Substitutions in a minibinder against phenyloxazoline synthase MbtB

A phenylalanine projects from a helix of the target, phenyloxazoline synthase MbtB from Actinomycetes, into a hydrophobic patch bordered by charged residues. An 88-residue helical minibinder is modelled across this patch. All structures and binding outcomes described here come from computational prediction, and none has been measured.

Target sequence: MDKSPNPTEQDLRETLAPLLGIDPAEIDPDANLVVLGLSSLEIMRLISRWRKSGVPAQFDALVAAPTLNGWIAHFAAVTGAPAVESGTGR

Starting binder sequence: SEERREIMRFLIRLFVEMAKSGDATEEEIEFAISLFVEENAGMSWEDIRREFLKAEEEEGLTKKERRAFRRLVRMLERRWKERKAANQ

The predicted pose of the binder on its target:
Amino acid sequence: MDKSPNPTEQDLRETLAPLLGIDPAEIDPDANLVVLGLSSLEIMRLISRWRKSGVPAQFDALVAAPTLNGWIAHFAAVTGAPAVESGTGR
Amino acid sequence: SEERREIMRFLIRLFVEMAKSGDATEEEIEFAISLFVEENAGMSWEDIRREFLKAEEEEGLTKKERRAFRRLVRMLERRWKERKAANQ
């Protein structure tokens, strides 16, 4: 659990909400984060932070599916471990 | 591919944003350059340069921002060509 560097859905919501100017709970998990106002520079800074913490996030994947659900799936794919619990059930 | 070109445009936007903000650290600039090279290794520099020129023209940069943007593009060009040569 503490060994997994993957952000949970709640971690992502809390990180993204101030950047988007809305409440964490209000982020539709399938809404396009770029359309909601997330900038390229903000995404780069997040990738830098995640890579430093051991999550090898890929810019092309995050931009291709720029949603909470898409990013959660990407983190699971690149680390092989879920952010919250073992196994995604997939 | 169109997806690849859209990703490149989003990364060019990153350089525009760094030029406009003026607060990107050297480490952040180097990281942005490495992301760009990672994502666009298969493209020609001529196509890349054309897209950067287009963005510069479209973005309405002030004189200061244009200088910063052009400096970033020169740094990228050097790194991209060095990595391209190393991959030969």

In the starting model, binder Ile7, Phe10 and Leu11 in helix 1 and Leu35 in helix 2 surround that phenylalanine, target Phe59. Binder Leu14, Phe31 and Leu35 cover target Met44, and binder Glu17 hydrogen bonds to the backbone of target Ser40 and Leu41. Acidic binder residues pair with target Arg45, Arg51 and Lys52. Each round makes substitutions in the reference, meaning the best binder so far, and is compared with it.

Round 1. Changing Glu6 to Leu, Ile7 to Val and Glu39 to Asp is predicted to improve binding, and all three substitutions enter the reference. In helix 1, Leu6 grazes target Val63 and Ala64, where the glutamate had no lasting contact, while Val7 stays against target Asp60 but leaves Phe59. In helix 2, Asp39 loses the hydrogen bond to the backbone of target Asp60 and remains near its negative charge. Removing an acid beside a nonpolar surface at position 6 may help, but the substitutions cannot be credited separately.

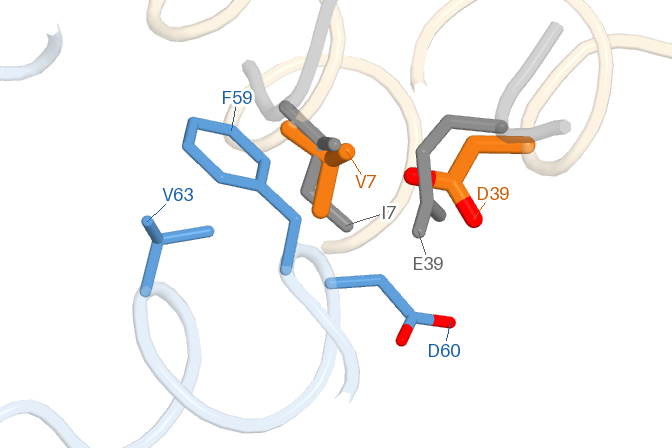
Glu39 to Asp and Ile7 to Val, with old side chains in gray, new ones in orange, and target Phe59, Asp60 and Val63 in blue. Here and below, any dashes link polar atoms that lie close in one sampled model; the description keeps to bonds found in a majority of the models.

Round 2. Val7 to Phe with Ser21 to Phe is predicted to impair binding greatly. Position 7 trades its contact with target Asp60 for one with Phe59, and position 21, further along helix 1, loses its faint contact with target Leu41. Binder Glu17 also stops packing against Leu41, which suggests that the added bulk disturbs the seating of the helix.

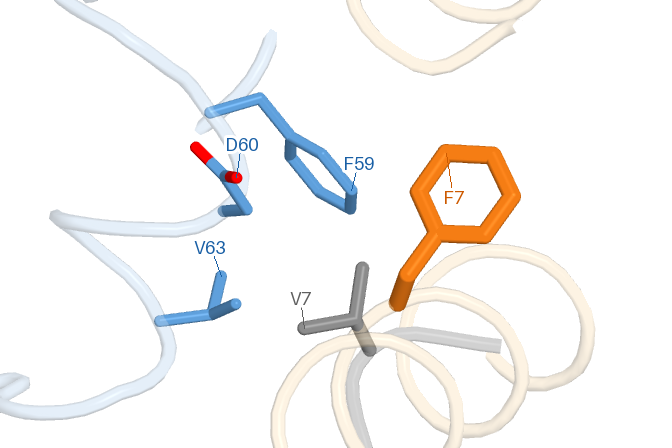
Val7 to Phe beside target Phe59, Asp60 and Val63.

Round 3. Together, Phe10 to Val, Leu11 to Asn and Glu17 to His are predicted to impair binding severely. Val10 still meets target Phe59 and Val63 but loses Val34 and the backbone hydrogen bond to Ser40. Asn11 puts a polar amide against the target Phe59 ring, and His17 only brushes target Ser39 and Leu41, without the glutamate's hydrogen bonds. Any of these changes along helix 1 could contribute.

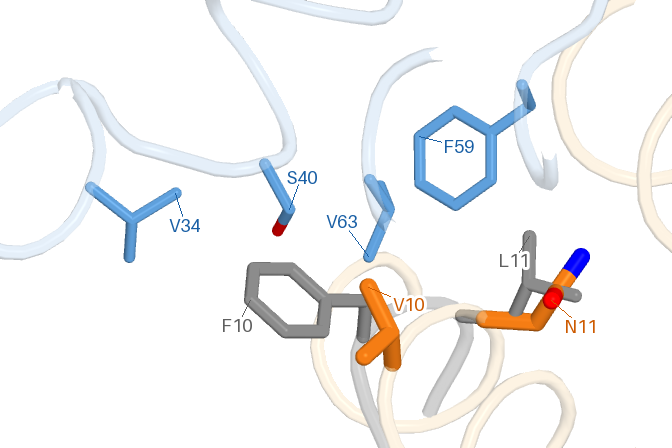
Phe10 to Val and Leu11 to Asn, with target Val34, Ser40, Phe59 and Val63.

Round 4. Asp39 to Tyr leaves predicted binding about the same, so the reference keeps the aspartate. The tyrosine removes the like-charge pairing with target Asp60, lies against Phe59 and Asp60, and hydrogen bonds to Gln58. These apparently favorable changes bring no clear benefit, suggesting that little depends on this side chain.

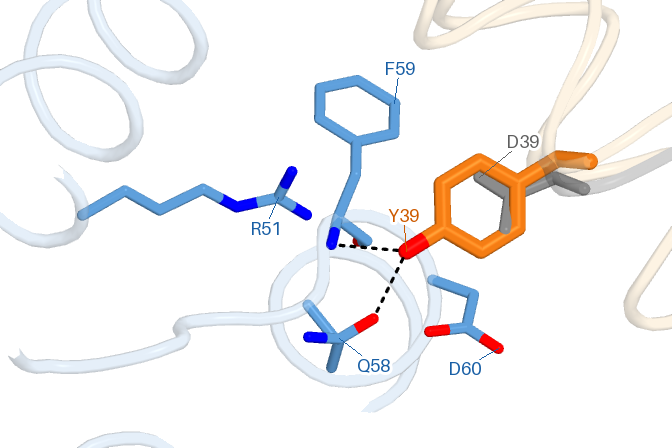
Asp39 to Tyr among target Arg51, Gln58, Phe59 and Asp60.

Round 5. Combining Glu3 to Met with Leu35 to Val is predicted to impair binding sharply. Position 3 rests on target Ala64 with either side chain. Leu35 spans target Met44 and Phe59, whereas the shorter valine reaches only Phe59. A gap in the hydrophobic center is a plausible cause, as is valine's weaker preference for helices, although an effect of Met3 is not excluded.

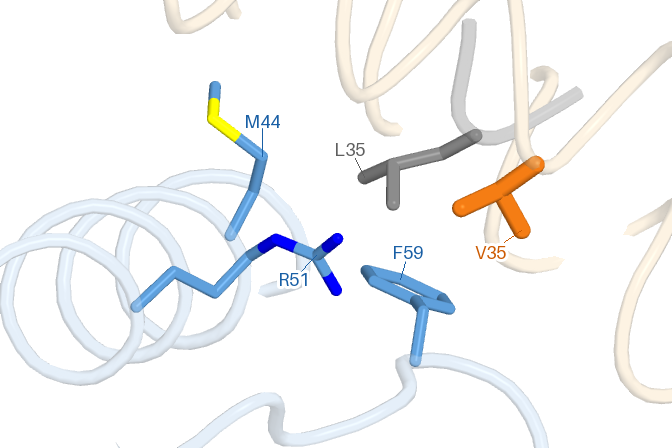
Leu35 to Val, shown with target Met44, Arg51 and Phe59.

Round 6. Leu14 to Phe and Glu27 to Arg are jointly predicted to impair binding. Phe14 meets target Ser40, Leu41 and Met44, as the leucine does, but its neighbors shift. Binder Phe10 exchanges target Val34 and its hydrogen bond to Ser40 for packing against Ser40 and Ile43, and binder Leu11 leaves target Phe59. The ring may be too large for this space. In helix 2, Arg27 also gives up the glutamate's light contact with the positively charged target Lys52.

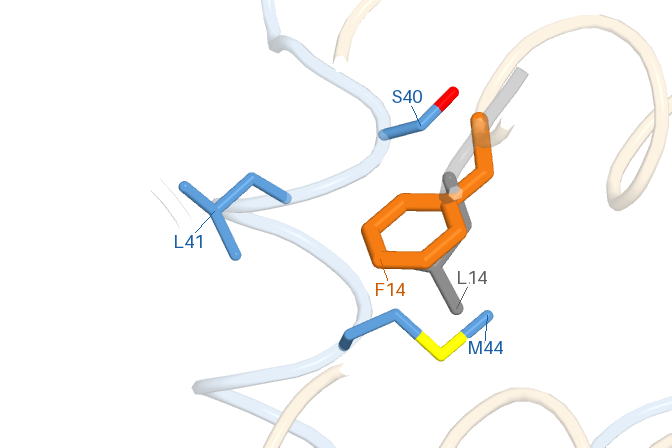
Leu14 to Phe against target Ser40, Leu41 and Met44.

Round 7. With Arg13 to Gln, predicted binding is essentially unchanged, and the reference stands. Both side chains only skim target Ser40, so the positive charge at this helix 1 position appears dispensable.

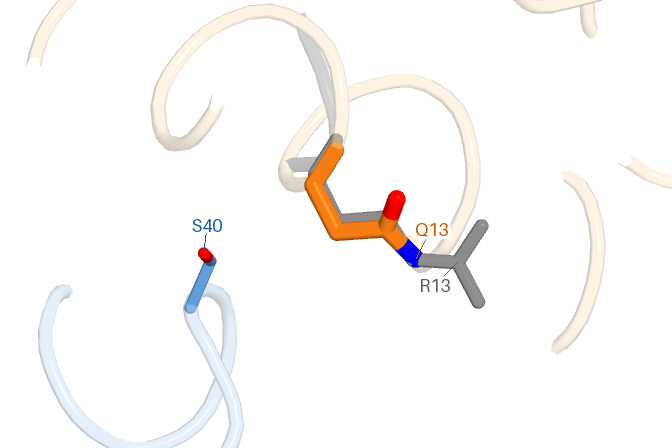
Arg13 to Gln next to target Ser40.

Round 8. The pair Phe10 to Asp and Glu38 to Phe is predicted to impair binding greatly. Asp10 retains target Phe59 but loses Val34, Val63 and the hydrogen bond to Ser40. In helix 2, Phe38 forfeits the salt bridge to target Arg51 and finds no stable partner. Both substitutions look mismatched, since one brings a charge to a nonpolar surface and the other removes a charge that had a complement.

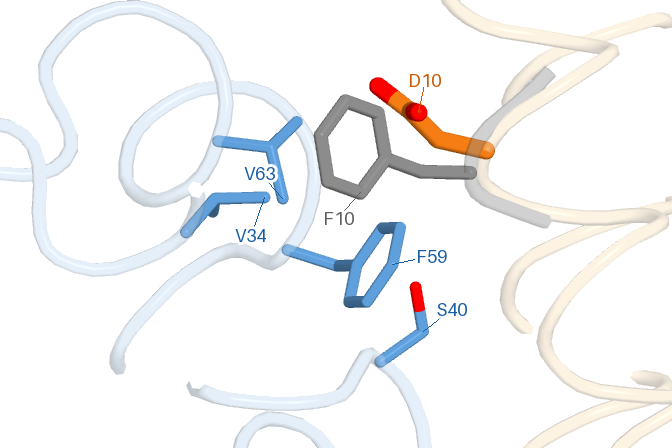
Phe10 to Asp, with target Val34, Ser40, Phe59 and Val63.

Round 9. Leu14 to Phe, this time with Glu38 to Arg, is predicted to impair binding strongly. Binder Phe10 again loses target Val34 and its hydrogen bond to Ser40, a repetition that points to crowding by Phe14. Arg38 replaces the salt bridge to target Arg51 with a close approach of positive charges. That repulsion may explain why the loss is larger than in round 6.

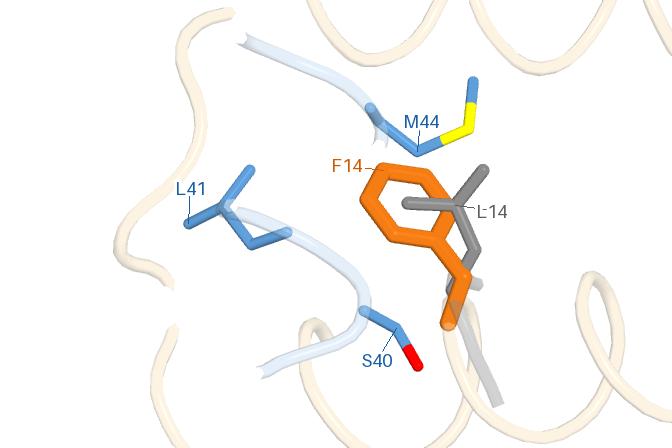
Leu14 to Phe, shown with target Ser40, Leu41 and Met44.

Round 10. The set Leu11 to Val, Leu14 to Met and Leu35 to Asp is predicted to impair binding severely. Val11 keeps target Phe59, and Met14 keeps the leucine's partners while adding a backbone hydrogen bond to target Ser40, although binder Glu17 loses its hold on that serine. Asp35 loses target Met44 and scarcely reaches Phe59. A carboxylate in the hydrophobic center is a likely liability, and round 5 also suggests a need for leucine's reach, but neither round isolates position 35.

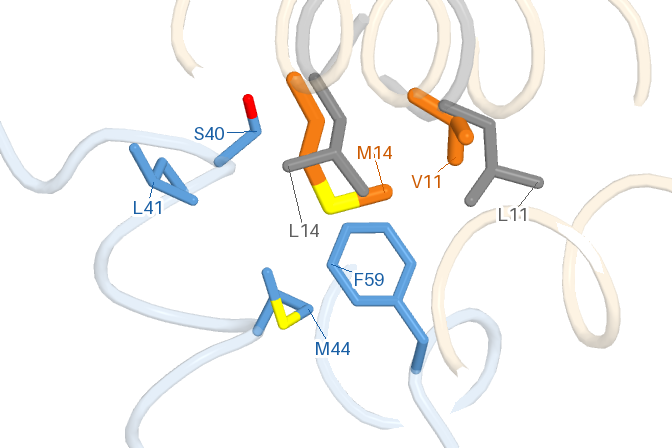
Leu14 to Met and Leu11 to Val, with target Ser40, Leu41, Met44 and Phe59.

Round 11. Arg13 to Leu with Phe31 to Glu is predicted to impair binding. Position 13 remains marginal to the interface. In helix 2, Phe31 lies across target Met44, Ile47, Ser48 and Arg51. The glutamate keeps Met44, hydrogen bonds to Ser48 and forms a salt bridge with Arg51, but it loses Ile47. The new polar interactions probably fail to repay the lost nonpolar cover and the cost of stripping water from a charge.

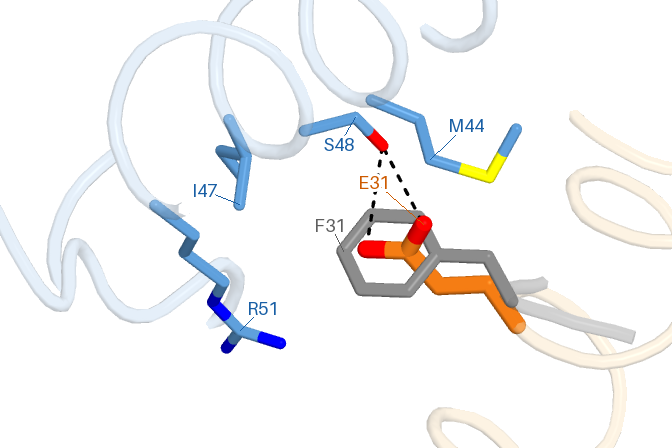
Phe31 to Glu facing target Met44, Ile47, Ser48 and Arg51.

Round 12. Changing Glu3 to Arg and Phe10 to His is predicted to improve binding, and both substitutions are carried forward. His10 preserves the packing against target Val34, Phe59 and Val63 and the backbone hydrogen bond to Ser40. Valine and aspartate do not preserve this set, so a flat ring seems to suit the position. Arg3 still rests on target Ala64, and its charge may be more welcome near target Asp60. Binder Asp23 loses its salt bridge to target Arg45, however, and the contacts alone do not explain the gain.

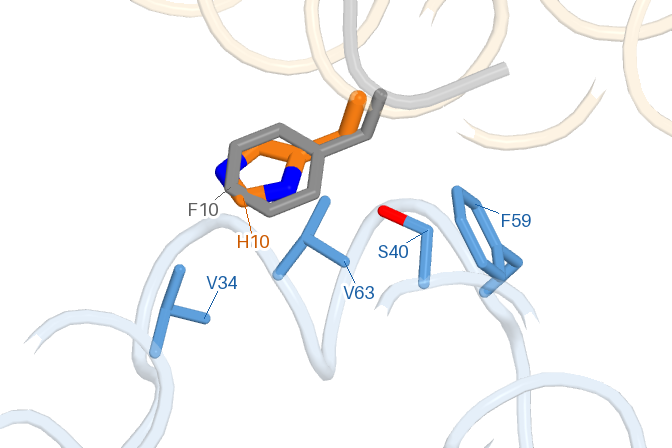
Phe10 to His among target Val34, Ser40, Phe59 and Val63.

Round 13. In combination, Arg3 to Met, Leu11 to Lys and Leu14 to Phe are predicted to impair binding greatly. Met3 keeps target Ala64, and Lys11 adds a salt bridge to target Asp60 while staying on Phe59. Phe14 exchanges target Leu41 for Phe59, as binder Leu35 loses Phe59 and binder Glu17 loses target Ser40. Once more, a ring at position 14 accompanies disruption nearby, which the added salt bridge evidently does not offset.

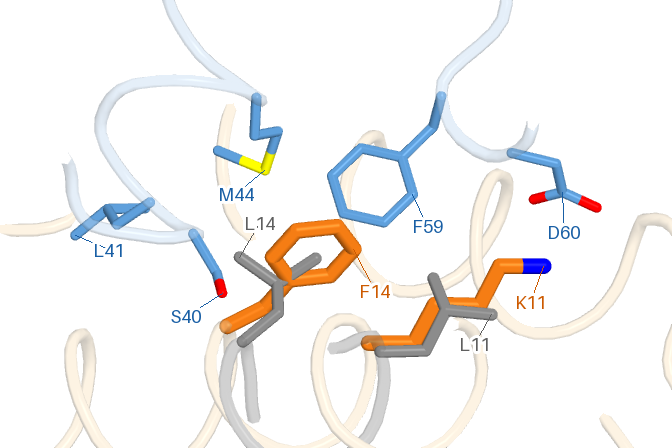
Leu14 to Phe and Leu11 to Lys, with target Ser40, Leu41, Met44, Phe59 and Asp60.

Round 14. Phe31 to Leu with Leu72 to Ala is predicted to improve binding, and this design becomes the reference. Leu31 sits against target Met44 and Ser48, giving up the ring's contacts with Ile47 and Arg51, and binder Asp23 regains its salt bridge to target Arg45. Unlike glutamate, leucine keeps the position nonpolar, and it may fit more easily than phenylalanine. Position 72, in helix 4, has no lasting target contact in either form, though it could act through the binder's fold.

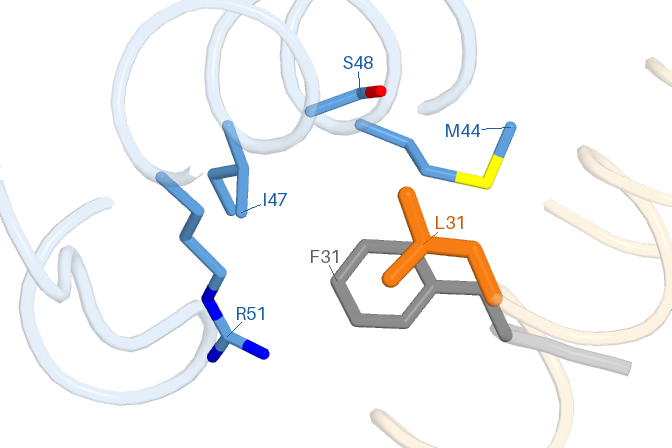
Phe31 to Leu facing target Met44, Ile47, Ser48 and Arg51.

Round 15. Glu57 to Ala and Glu65 to Gln make no appreciable difference to predicted binding and are not retained. These positions, in helices 3 and 4, do not engage the target before or after, which is consistent with their charges mattering little to the interface.

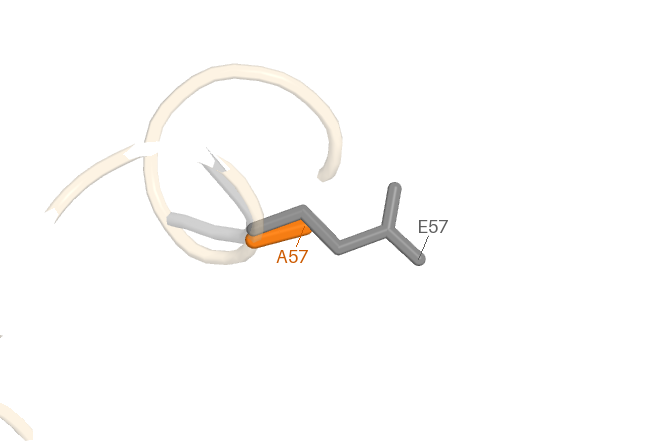
Glu57 to Ala, with no target residue close enough to draw.

Round 16. Met18 to Trp together with Glu27 to Tyr is predicted to impair binding sharply. In helix 1, Trp18 loses the methionine's light contacts with target Leu41 and Met44. Glu27 forms a salt bridge with target Lys52 in the current reference, whereas Tyr27 merely grazes Ser48 and Lys52. Despite some new contacts elsewhere, binder Leu11 leaves target Phe59 and binder Glu17 leaves target Ser40. Both the lost charge pair and displacement by bulky rings may contribute.

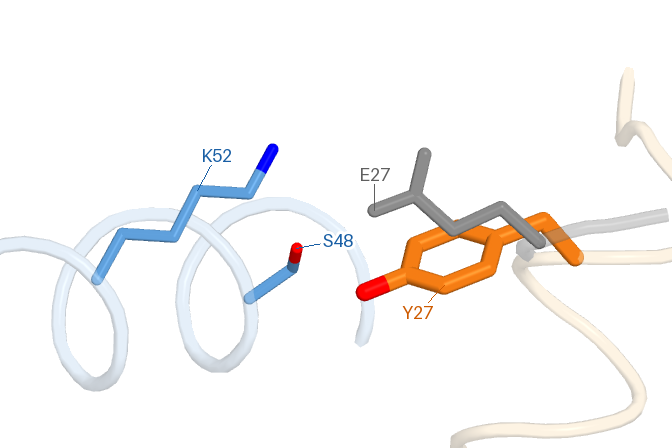
Glu27 to Tyr near target Ser48 and Lys52.

Round 17. After Leu6 to Tyr, predicted binding stays about level, and the leucine remains in the reference. The tyrosine turns a glancing contact into packing against target Val63 and a hydrogen bond to its backbone, while binder Leu35 gains target Ile47. As in round 4, extra contacts at the edge of the site bring no evident advantage.

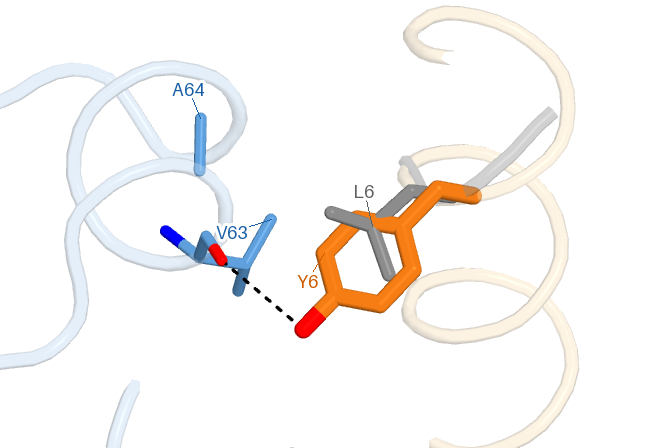
Leu6 to Tyr beside target Val63 and Ala64.

Round 18. Glu17 to Phe, made alone, is predicted to impair binding severely. The glutamate packs against target Ser40 and Leu41 and hydrogen bonds to their backbone at the start of a helix, where free amide groups typically welcome a carboxylate. A phenyl ring cannot make these bonds. The variant cannot be placed reliably on the target, so its contacts are unknown, but loss of this anchor is a reasonable inference.

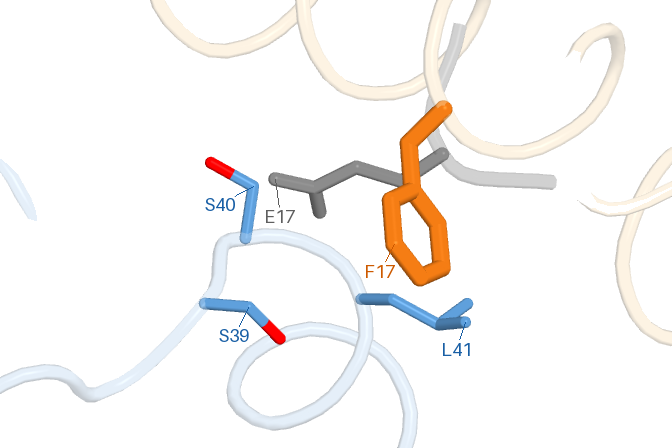
Glu17 to Phe, with target Ser39, Ser40 and Leu41.

Round 19. Asn40 to Met is predicted to improve binding and is adopted. Neither side chain at this helix 2 position makes a persistent target contact, but binder Leu35 now also reaches target Ile47. Methionine favors helices more than asparagine does and may steady helix 2. The explanation is tentative, because the same Ile47 contact appears without benefit in round 17.

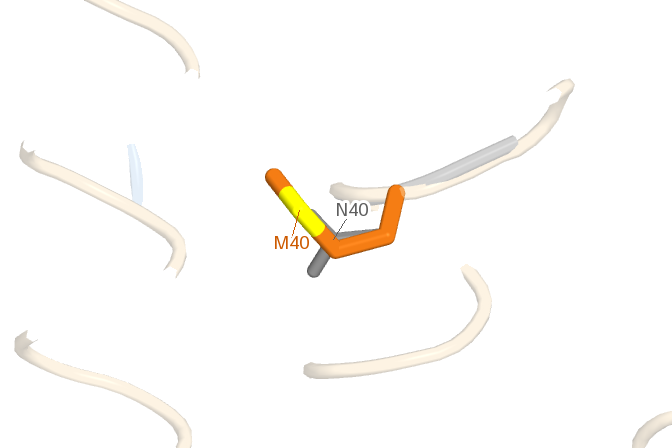
Binder Asn40 to Met, with no target residue near enough to show.

The best design overall is the reference from round 19. It carries Glu3 to Arg, Glu6 to Leu, Ile7 to Val, Phe10 to His, Phe31 to Leu, Glu39 to Asp, Asn40 to Met and Leu72 to Ala. It is predicted to bind far better than the starting design, and its interface is modelled with confidence.

Final binder sequence: SERRRLVMRHLIRLFVEMAKSGDATEEEIELAISLFVEDMAGMSWEDIRREFLKAEEEEGLTKKERRAFRRAVRMLERRWKERKAANQ

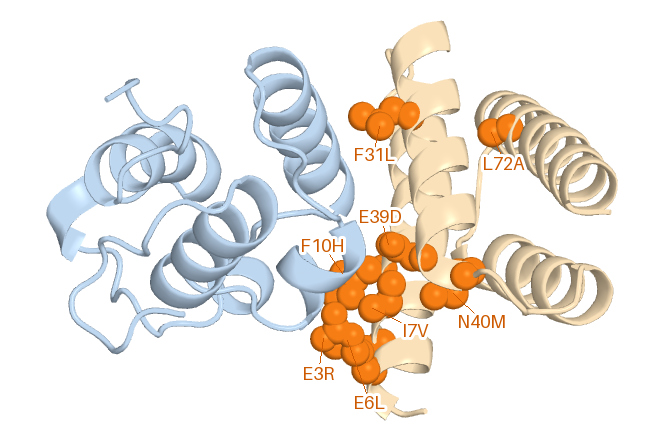
The whole final complex, with the target in pale blue, the binder in pale orange, and side chains that differ from the start as orange spheres.

The predictions favor a binder that covers target Met44 and Phe59 with medium-sized nonpolar side chains, here leucines at binder positions 11, 14, 31 and 35. Position 10 suits a flat ring against target Val34, Phe59 and Val63, and the histidine in the final model also hydrogen bonds to target Ser40. Binder Glu17, which holds the backbone of target Ser40 and Leu41, has the most direct support among the interface residues, since replacing it alone causes a large predicted loss.

Around this center, the favored design largely complements the target's charges. Binder Asp23 and Glu28 pair with target Arg45, binder Glu27 with target Lys52, binder Glu38 with target Arg51, and binder Arg3 with target Asp60. Methionine is preferred to asparagine at binder position 40, while positions 6, 13 and 39 tolerate some variation. With the caution that most were tested in combination, the changes to avoid are bulky rings at binder positions 7, 14, 18 and 21, acids at 10, 31 and 35, valine at 10 and 35, polar residues at 11, and removal of the glutamates at 17, 27 and 38.